# Shaping a nanobody against a TfoX C-terminal domain

A tryptophan, with its broad indole ring, marks the site studied here on a TfoX C-terminal domain-containing protein from Alphaproteobacteria. The binder was a nanobody, altered one change at a time, and each variant was compared with the running best. All structures and binding outcomes were computed, and none was measured.

Target sequence: MPSPVSTIRNLGPAMEAAFARVDINSAEELRDLGADAAYARLLENGQRPHFIGYYVIVMGLQGRPWNDCKGEEKKALRKRFDALKAAHMDVGLSELEKILDEIGVRR

Starting nanobody: QVQLQESGGGLVQPGGSLRLSCAASGSIDDGTAAGWYRQAPGKQREPVAISWGVGTAAYAEPVKGRFTISRDNAQNKVYLQMNSLKPEDTAVYYCWLFDEETGEESWGQGTQVTVSS

Predicted structure:
């Protein structure tokens, strides 16, 4: 039986549910994808970005507690996080639809 | 910096429960991560639980399934429900806030939890 995502250090039922919504249904799948590819999937599905949510995943996949993320490592992870946001948040049709609703173009 | 004040610590028997509260002097919103850390005698401060966004949380391995972090942003409060307490949970528990935009951290003064018969 594949292991639940929540068996990965730091990760619990909430993160497991988030990954399930993007068809990442096991710890093995998440490890194979790696943090950045997995987080990109969350962003493309409309997950709101939270830096701490990102580095909790990065640290967990390394078997480390989230508070090991500090100093220069935290700065480097912030850069990776910002790059993921820039690359993956502008592709959703739902984002365009929100803009159109706000300016009154759509019903 | 936001000022943080913990309460709810005390002496409890093994298997018992406690609920810690943390009052913040400033606003908490979904861009503010909140958490609890603890420091046992002779050990370094270690993470216990954190919460971010709309109810997403992470837990340290020793407390998974026993502790639950929650928050009330309208009241600027953060909570830690601690069930099935063990002597190993004895520590000073610190409330923590993290502003995800600015990177600023705030720490409480700590509240003692002692699990002993």

Numbering runs sequentially along each chain rather than following an antibody scheme. In the starting model, the nanobody's CDR2 and nearby framework lay against target Trp66, while its CDR3 reached the region around target His50.

## Step 1. Glu100Trp

Owing to Glu100Trp in CDR3, the complex was predicted to weaken. The glutamate had hydrogen-bonded to target His50 and to the backbone of target Phe51 and Ile52. The variant could not be placed reliably, perhaps because an indole cannot accept hydrogen bonds as a carboxylate does.

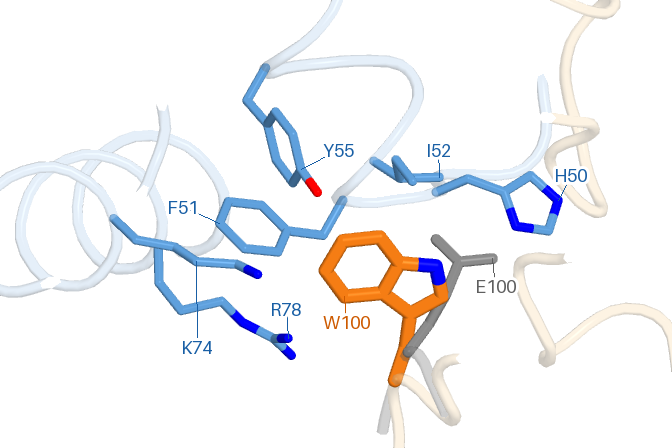
Glu100Trp laid onto the earlier pose near target His50, Phe51, Ile52 and Arg78, with the old side chain gray, the new one orange and target residues blue. Dashes in these pictures mark polar contacts in a single prediction; the text counts only contacts that most of the models share.

## Step 2. Gly53Asn

The Gly53Asn change in CDR2 seemed to do nothing for predicted binding. Asparagine packed against target His50, which glycine had only grazed. Gains elsewhere came with losses, including the contact of binder Trp52 with target Ile52, and these may have cancelled out. Glycine stayed.

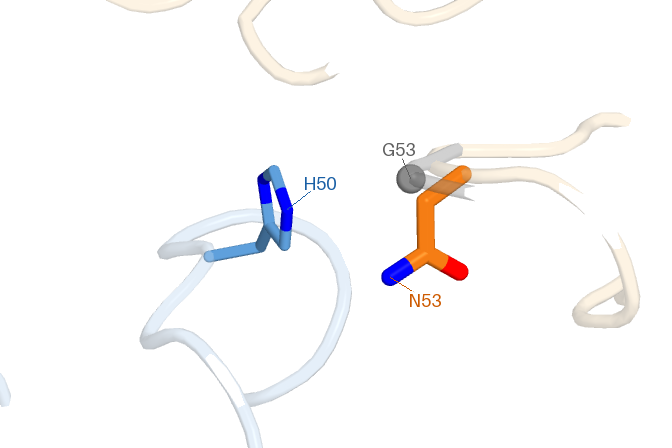
Gly53Asn beside target His50.

## Step 3. Ile50Phe

With Ile50Phe in CDR2, the binder underperformed the running best in the prediction. Isoleucine had rested against target Ile52 and Trp66, whereas the variant's placement was uncertain. Phenylalanine is also hydrophobic, so the likely difficulty was the size or shape of its ring.

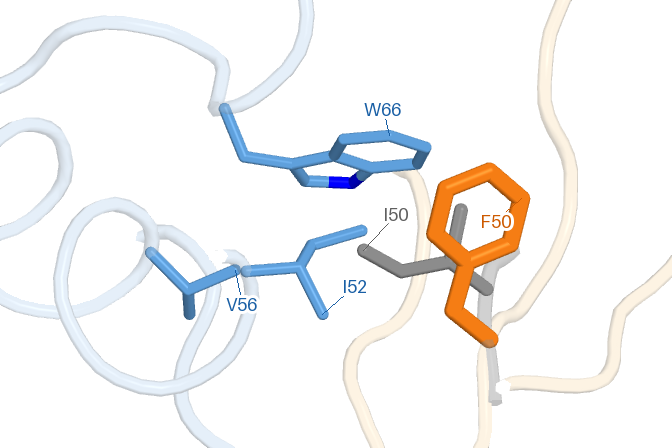
Ile50Phe with target Ile52, Val56 and Trp66.

## Step 4. Trp52Arg

Trp52Arg in CDR2 weakened the modelled complex. The indole had covered target Met15, His50, Ile52, Gly53 and Val56, a largely nonpolar surface. Arginine gave no dependable binding geometry, plausibly because a flexible, charged chain is a poor substitute for a broad ring.

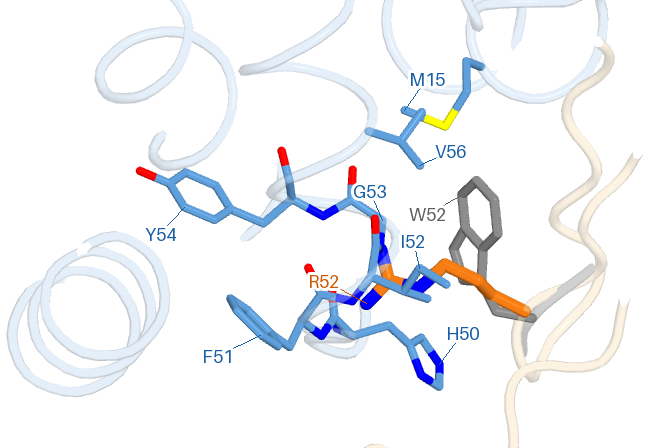
Trp52Arg laid onto the earlier pose near target Met15, His50, Ile52, Gly53 and Val56.

## Step 5. Thr56Lys

The Thr56Lys change in CDR2 seemed to hurt predicted binding. Threonine had touched target Met15, but with lysine the model no longer settled on a trustworthy arrangement. A positive charge may have been unwelcome beside that nonpolar side chain.

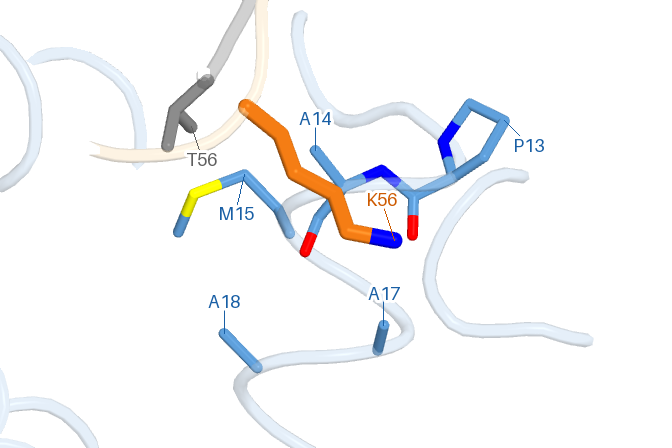
Thr56Lys laid onto the earlier pose near target Ala14, Met15 and Ala18.

## Step 6. Ala58Ile

Carrying Ala58Ile in CDR2, the binder was predicted to outperform the running best, and the change was kept. Alanine had reached only target Trp66, while isoleucine also met target Asn10 and Val56, probably filling space that a methyl group left empty. The backbone of binder Tyr59 gained a hydrogen bond to target Trp66, although binder Trp52 lost contact with target Val56, and binder Thr56 with target Met15.

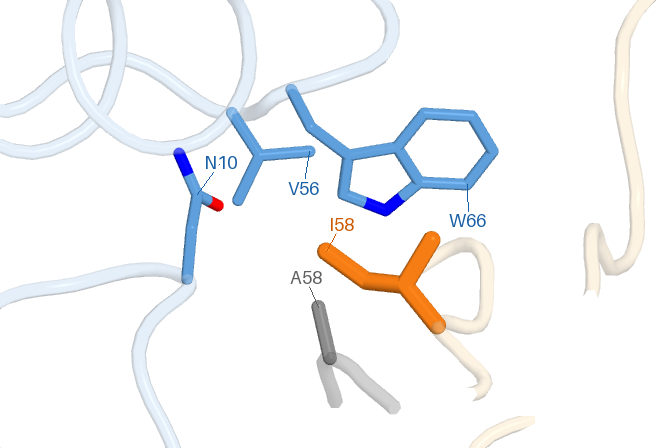
Ala58Ile with target Asn10, Val56 and Trp66.

## Step 7. Glu100Trp

Owing to Glu100Trp, now made alongside Ile58, the computed complex weakened greatly. The glutamate had still been hydrogen-bonded to target His50 and the backbone of target Phe51, and again the variant had no reliable placement. Better packing in CDR2 apparently could not make up for these polar contacts.

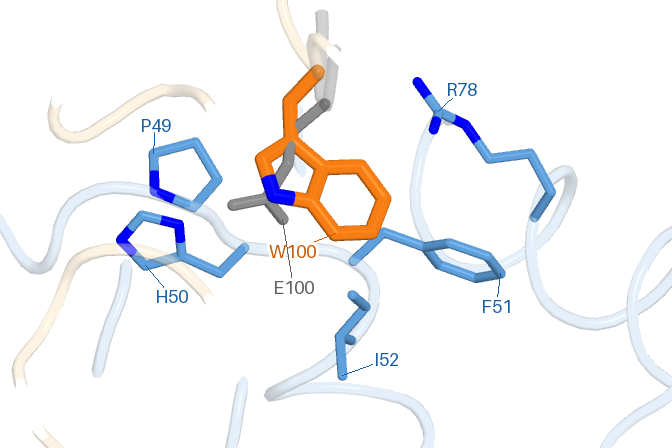
Glu100Trp laid onto the earlier pose near target Pro49, His50, Phe51, Ile52 and Arg78.

## Step 8. Trp52Glu

The Trp52Glu change seemed to hurt predicted binding severely. The ring had lain across target His50, Ile52 and Gly53, and without it the docking became uncertain. Both charges had now fared poorly here, suggesting a need for broad nonpolar coverage.

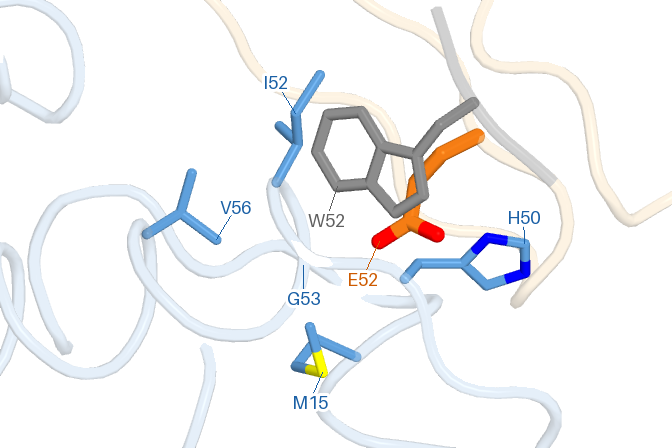
Trp52Glu with target Met15, His50, Ile52, Gly53 and Val56.

## Step 9. Ala33Val

With Ala33Val in CDR1, the binder far outperformed the running best in the prediction and replaced it. Alanine had only brushed target Ile52, whereas valine packed against target His50. Binder Glu100 lost its hydrogen bond to that histidine but gained a salt bridge with target Arg78 and contact with target Phe81. Binder Trp52 recovered target Val56, while binder Trp96 and Phe98 lost some packing. The benefit may have come from this wider resettling as much as from the valine's own contact.

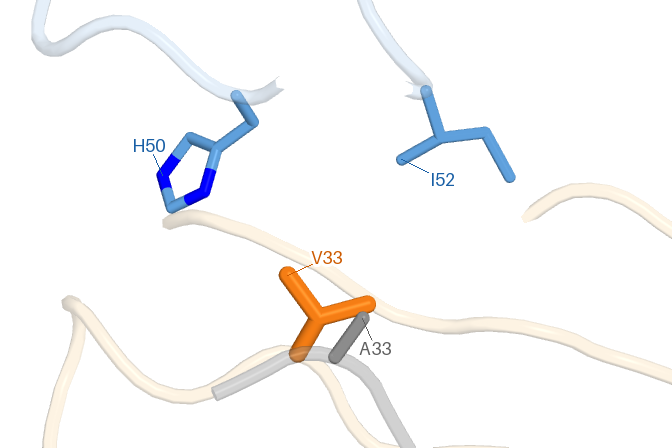
Ala33Val with target His50 and Ile52.

## Step 10. Glu100Tyr

Glu100Tyr weakened the predicted complex sharply. The glutamate had paired with target Arg78, hydrogen-bonded to the backbone of target Phe51 and packed among nearby rings. Tyrosine left the binding geometry unresolved. Like tryptophan, it is bulky and uncharged, and either property could have been responsible.

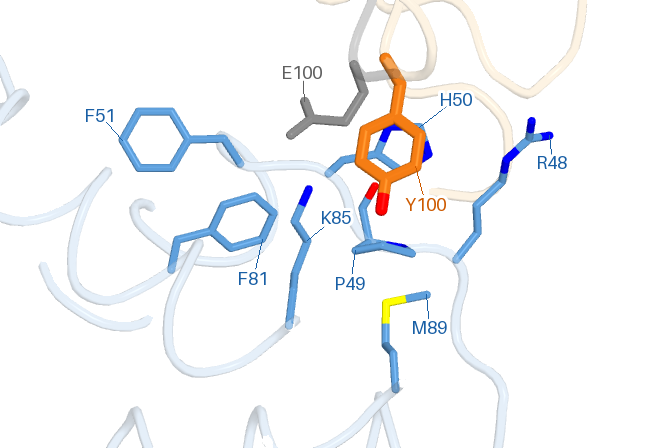
Glu100Tyr laid onto the earlier pose near target His50, Phe51 and Phe81.

## Step 11. Tyr59Trp

The Tyr59Trp change in CDR2 appeared to hurt modelled binding badly. Tyrosine's backbone hydrogen bond to target Trp66 gave way to hydrogen bonds with the backbone of target Asn10 and Leu11, and to packing on target Gly12 and Pro13. Meanwhile, binder Ile50 left target Ile52, and binder Glu100 lost its salt bridge. The nanobody seemed to have shifted, gaining peripheral contacts at the expense of central ones.

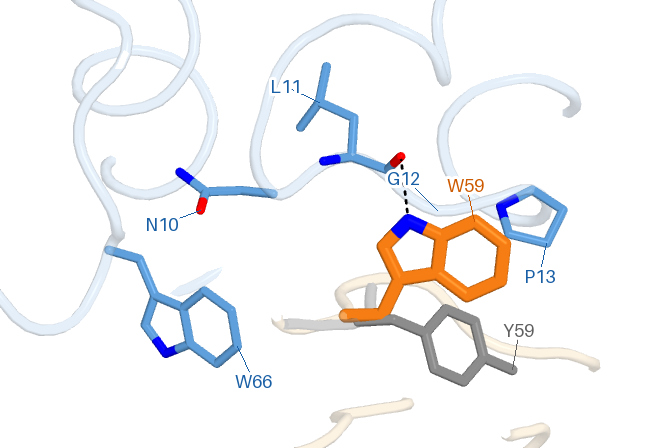
Tyr59Trp, with the old binder laid onto the new pose, near target Asn10, Leu11, Gly12, Pro13 and Trp66.

## Step 12. Asp30Pro

With Asp30Pro in CDR1, the binder was predicted to perform like the running best, so aspartate stayed. Its initial salt bridge with target Arg48 had already faded to a glancing contact with that residue and target His50. Proline likewise just skimmed the arginine, suggesting that the acid had been contributing little.

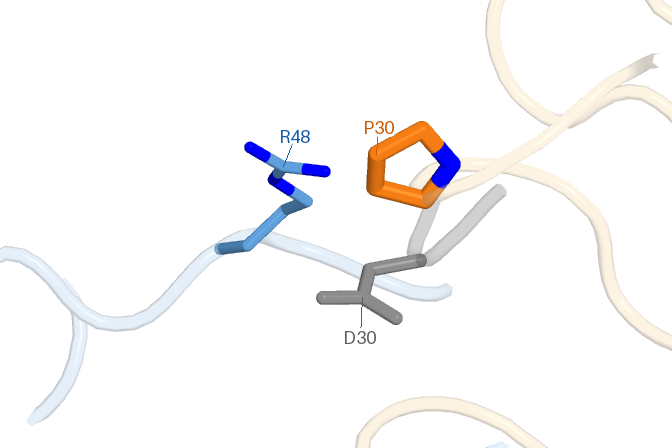
Asp30Pro beside target Arg48.

## Step 13. Gly55Ser

Owing to Gly55Ser in CDR2, the modelled complex weakened greatly. Glycine had scarcely reached target Ala14, so lost contacts did not explain why the variant could not be placed with confidence. The loop may have needed a backbone conformation that glycine adopts more easily than other residues.

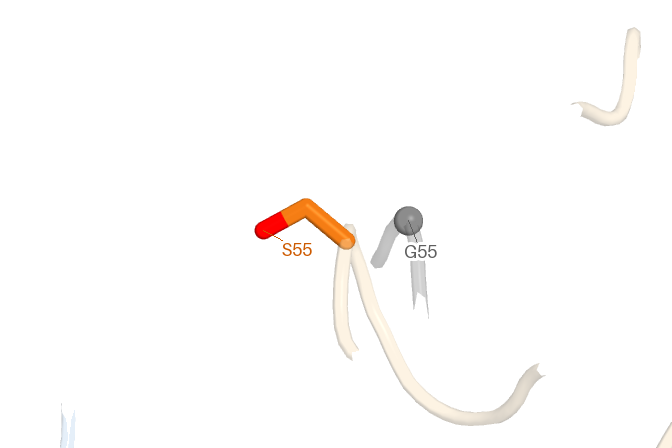
Gly55Ser, with no target residue close enough to be drawn.

## Step 14. Ile58Trp

The Ile58Trp change seemed to do great harm to predicted binding. Isoleucine had fitted among target Asn10, Val56 and Trp66, but tryptophan yielded no credible arrangement. A space that rewarded growth from alanine was probably too small for an indole.

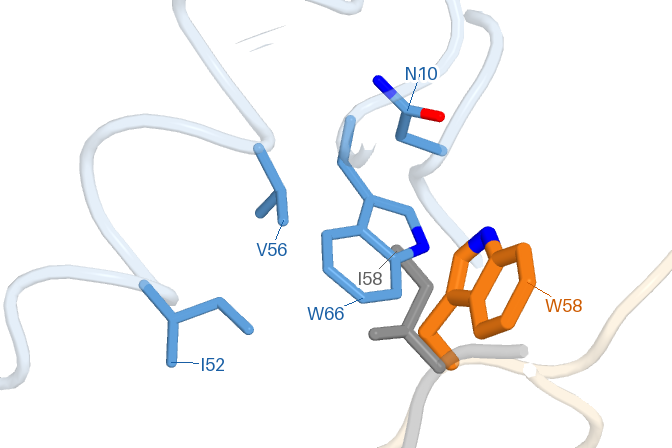
Ile58Trp with target Asn10, Ile52, Val56 and Trp66.

## Step 15. Ile50Tyr

Bearing Ile50Tyr, the binder fell far below the running best in the prediction. Tyrosine kept isoleucine's contacts with target Ile52 and Trp66, and binder Trp96 regained target Ile52. However, binder Val33 lost target His50, and binder Trp52 lost target Val56. The ring may have preserved its own contacts while disturbing those of its neighbours.

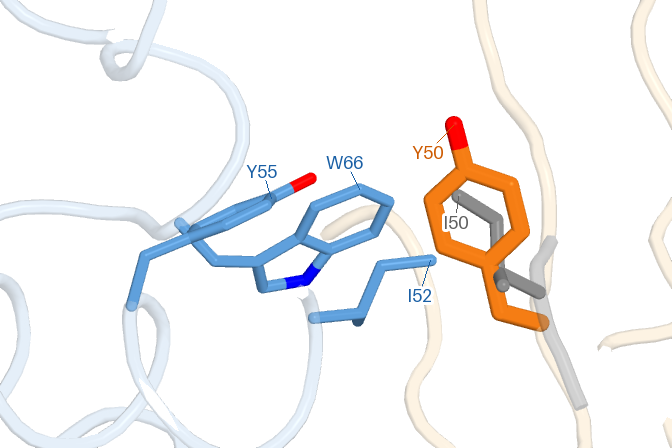
Ile50Tyr with target Ile52, Tyr55 and Trp66.

## Step 16. Gly55Thr

Gly55Thr weakened the computed complex drastically. As with serine, a marginal contact with target Ala14 gave way to an uncertain placement. Threonine's branching restricts the backbone further, so the result was consistent with a loop that depended on glycine.

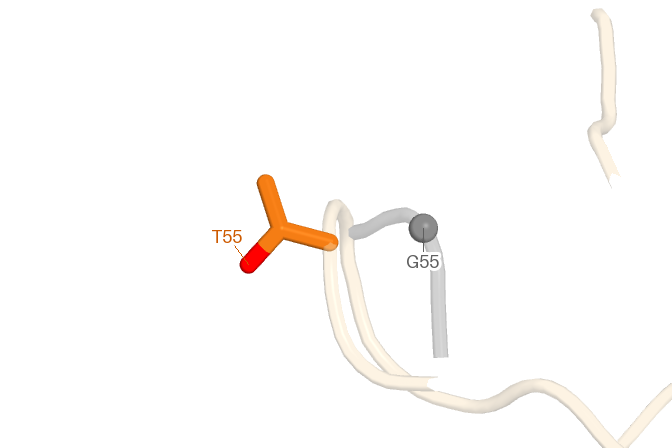
Gly55Thr, with no target residue near enough to appear.

## Step 17. Ile50Trp

The Ile50Trp change seemed to hurt predicted binding heavily. Isoleucine's packing on target Ile52 and Trp66 was replaced by no reliable geometry at all. Phenylalanine, tyrosine and tryptophan had now each lost ground, pointing to a space better suited to a compact aliphatic chain.

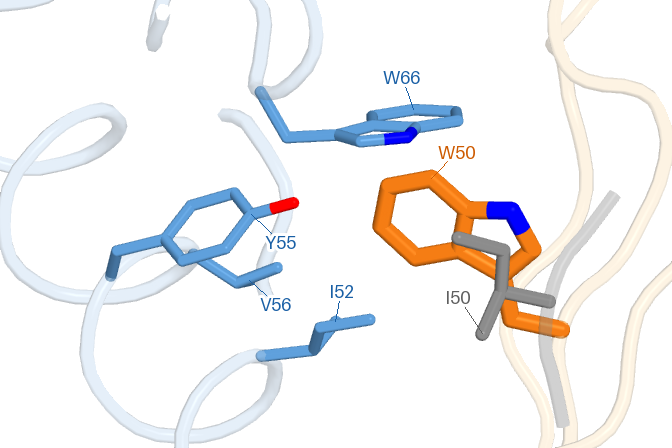
Ile50Trp with target Ile52, Tyr55, Val56 and Trp66.

## Step 18. Thr56Met

With Thr56Met, the binder was predicted to outperform the running best, and the change was carried forward. Threonine had by then been packing only on target Ala14, while methionine reached target Met15 as well. Lysine is similarly long, so the contrast with step 5, though on a different background, suggested that reach helped when the side chain was nonpolar.

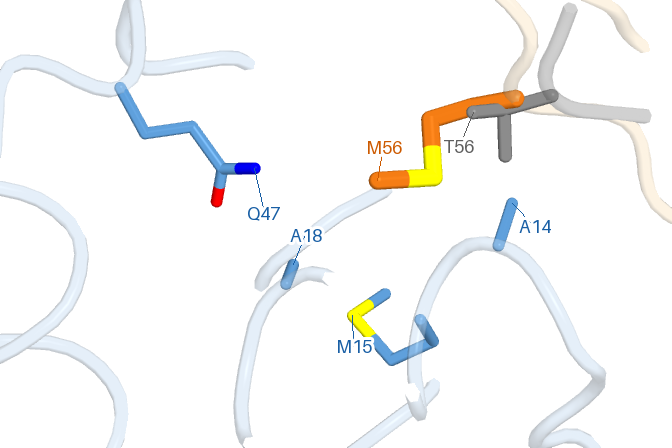
Thr56Met with target Ala14, Met15, Ala18 and Gln47.

## Step 19. Trp52Phe

Owing to Trp52Phe, the complex was predicted to weaken greatly. Phenylalanine kept target His50, Ile52 and Gly53, and exchanged target Val56 for Met15. So modest a difference in contacts did not fully explain the drop, but the indole's larger surface may have mattered.

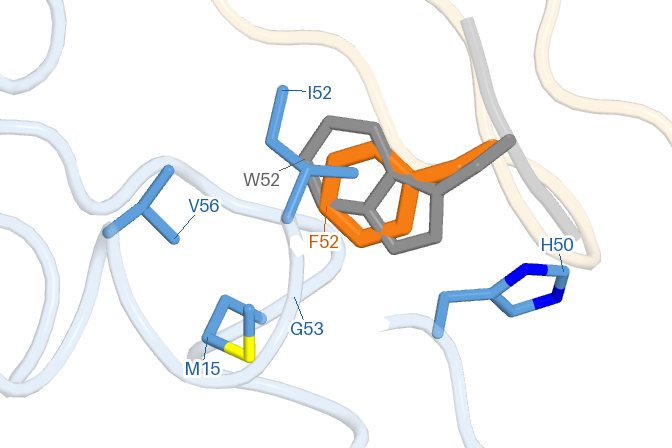
Trp52Phe with target Met15, His50, Ile52, Gly53 and Val56.

## The resulting design

The best design overall carried Ala33Val/Thr56Met/Ala58Ile. It was predicted to bind far better than the starting nanobody, and its interface was modelled with confidence.

Final nanobody: QVQLQESGGGLVQPGGSLRLSCAASGSIDDGTVAGWYRQAPGKQREPVAISWGVGMAIYAEPVKGRFTISRDNAQNKVYLQMNSLKPEDTAVYYCWLFDEETGEESWGQGTQVTVSS

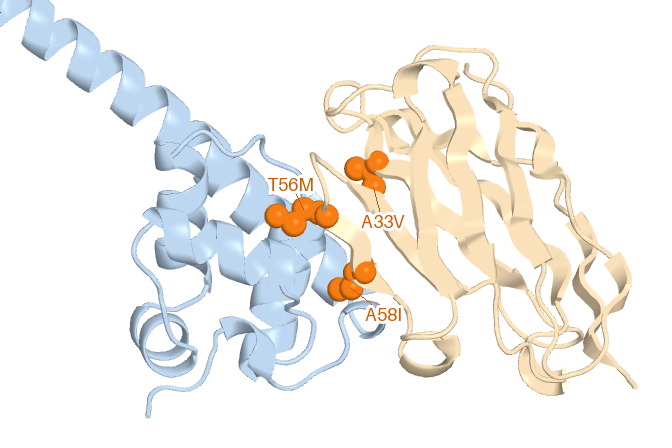
The whole final complex, with the target pale blue, the binder pale orange and the side chains that differ from the start as orange spheres.

## What this target wants from a binder

The predictions favored closely fitted hydrophobic packing from CDR2. Binder Ile50 lay against target Ile52 and Trp66, Ile58 against target Asn10, Val56 and Trp66, and Met56 against target Ala14 and Met15. Binder Trp52 spanned target His50, Ile52, Gly53 and Val56, and no tested replacement matched it. Valine was strongly preferred to alanine at binder position 33, perhaps indirectly, since it was not among the final model's main contacts.

Polar contacts flanked this core. The models favored glutamate at binder position 100, pairing with target Arg78 and hydrogen-bonding to the backbone of target Phe51. They also preferred tyrosine to tryptophan at binder position 59, where the backbone bonded to target Trp66. Binder Glu61 formed a salt bridge with target Arg9 in the final model, but its importance was untested.

On the binder, the predictions argued against aromatic rings at positions 50 and 100, tryptophan at 58, a charge or smaller ring at 52, lysine at 56, and serine or threonine in place of Gly55. Positions 30 and 53 each tolerated the change tried. Overall, they favored modest nonpolar growth where there was room, with the central tryptophan, the loop glycine and the CDR3 glutamate left in place.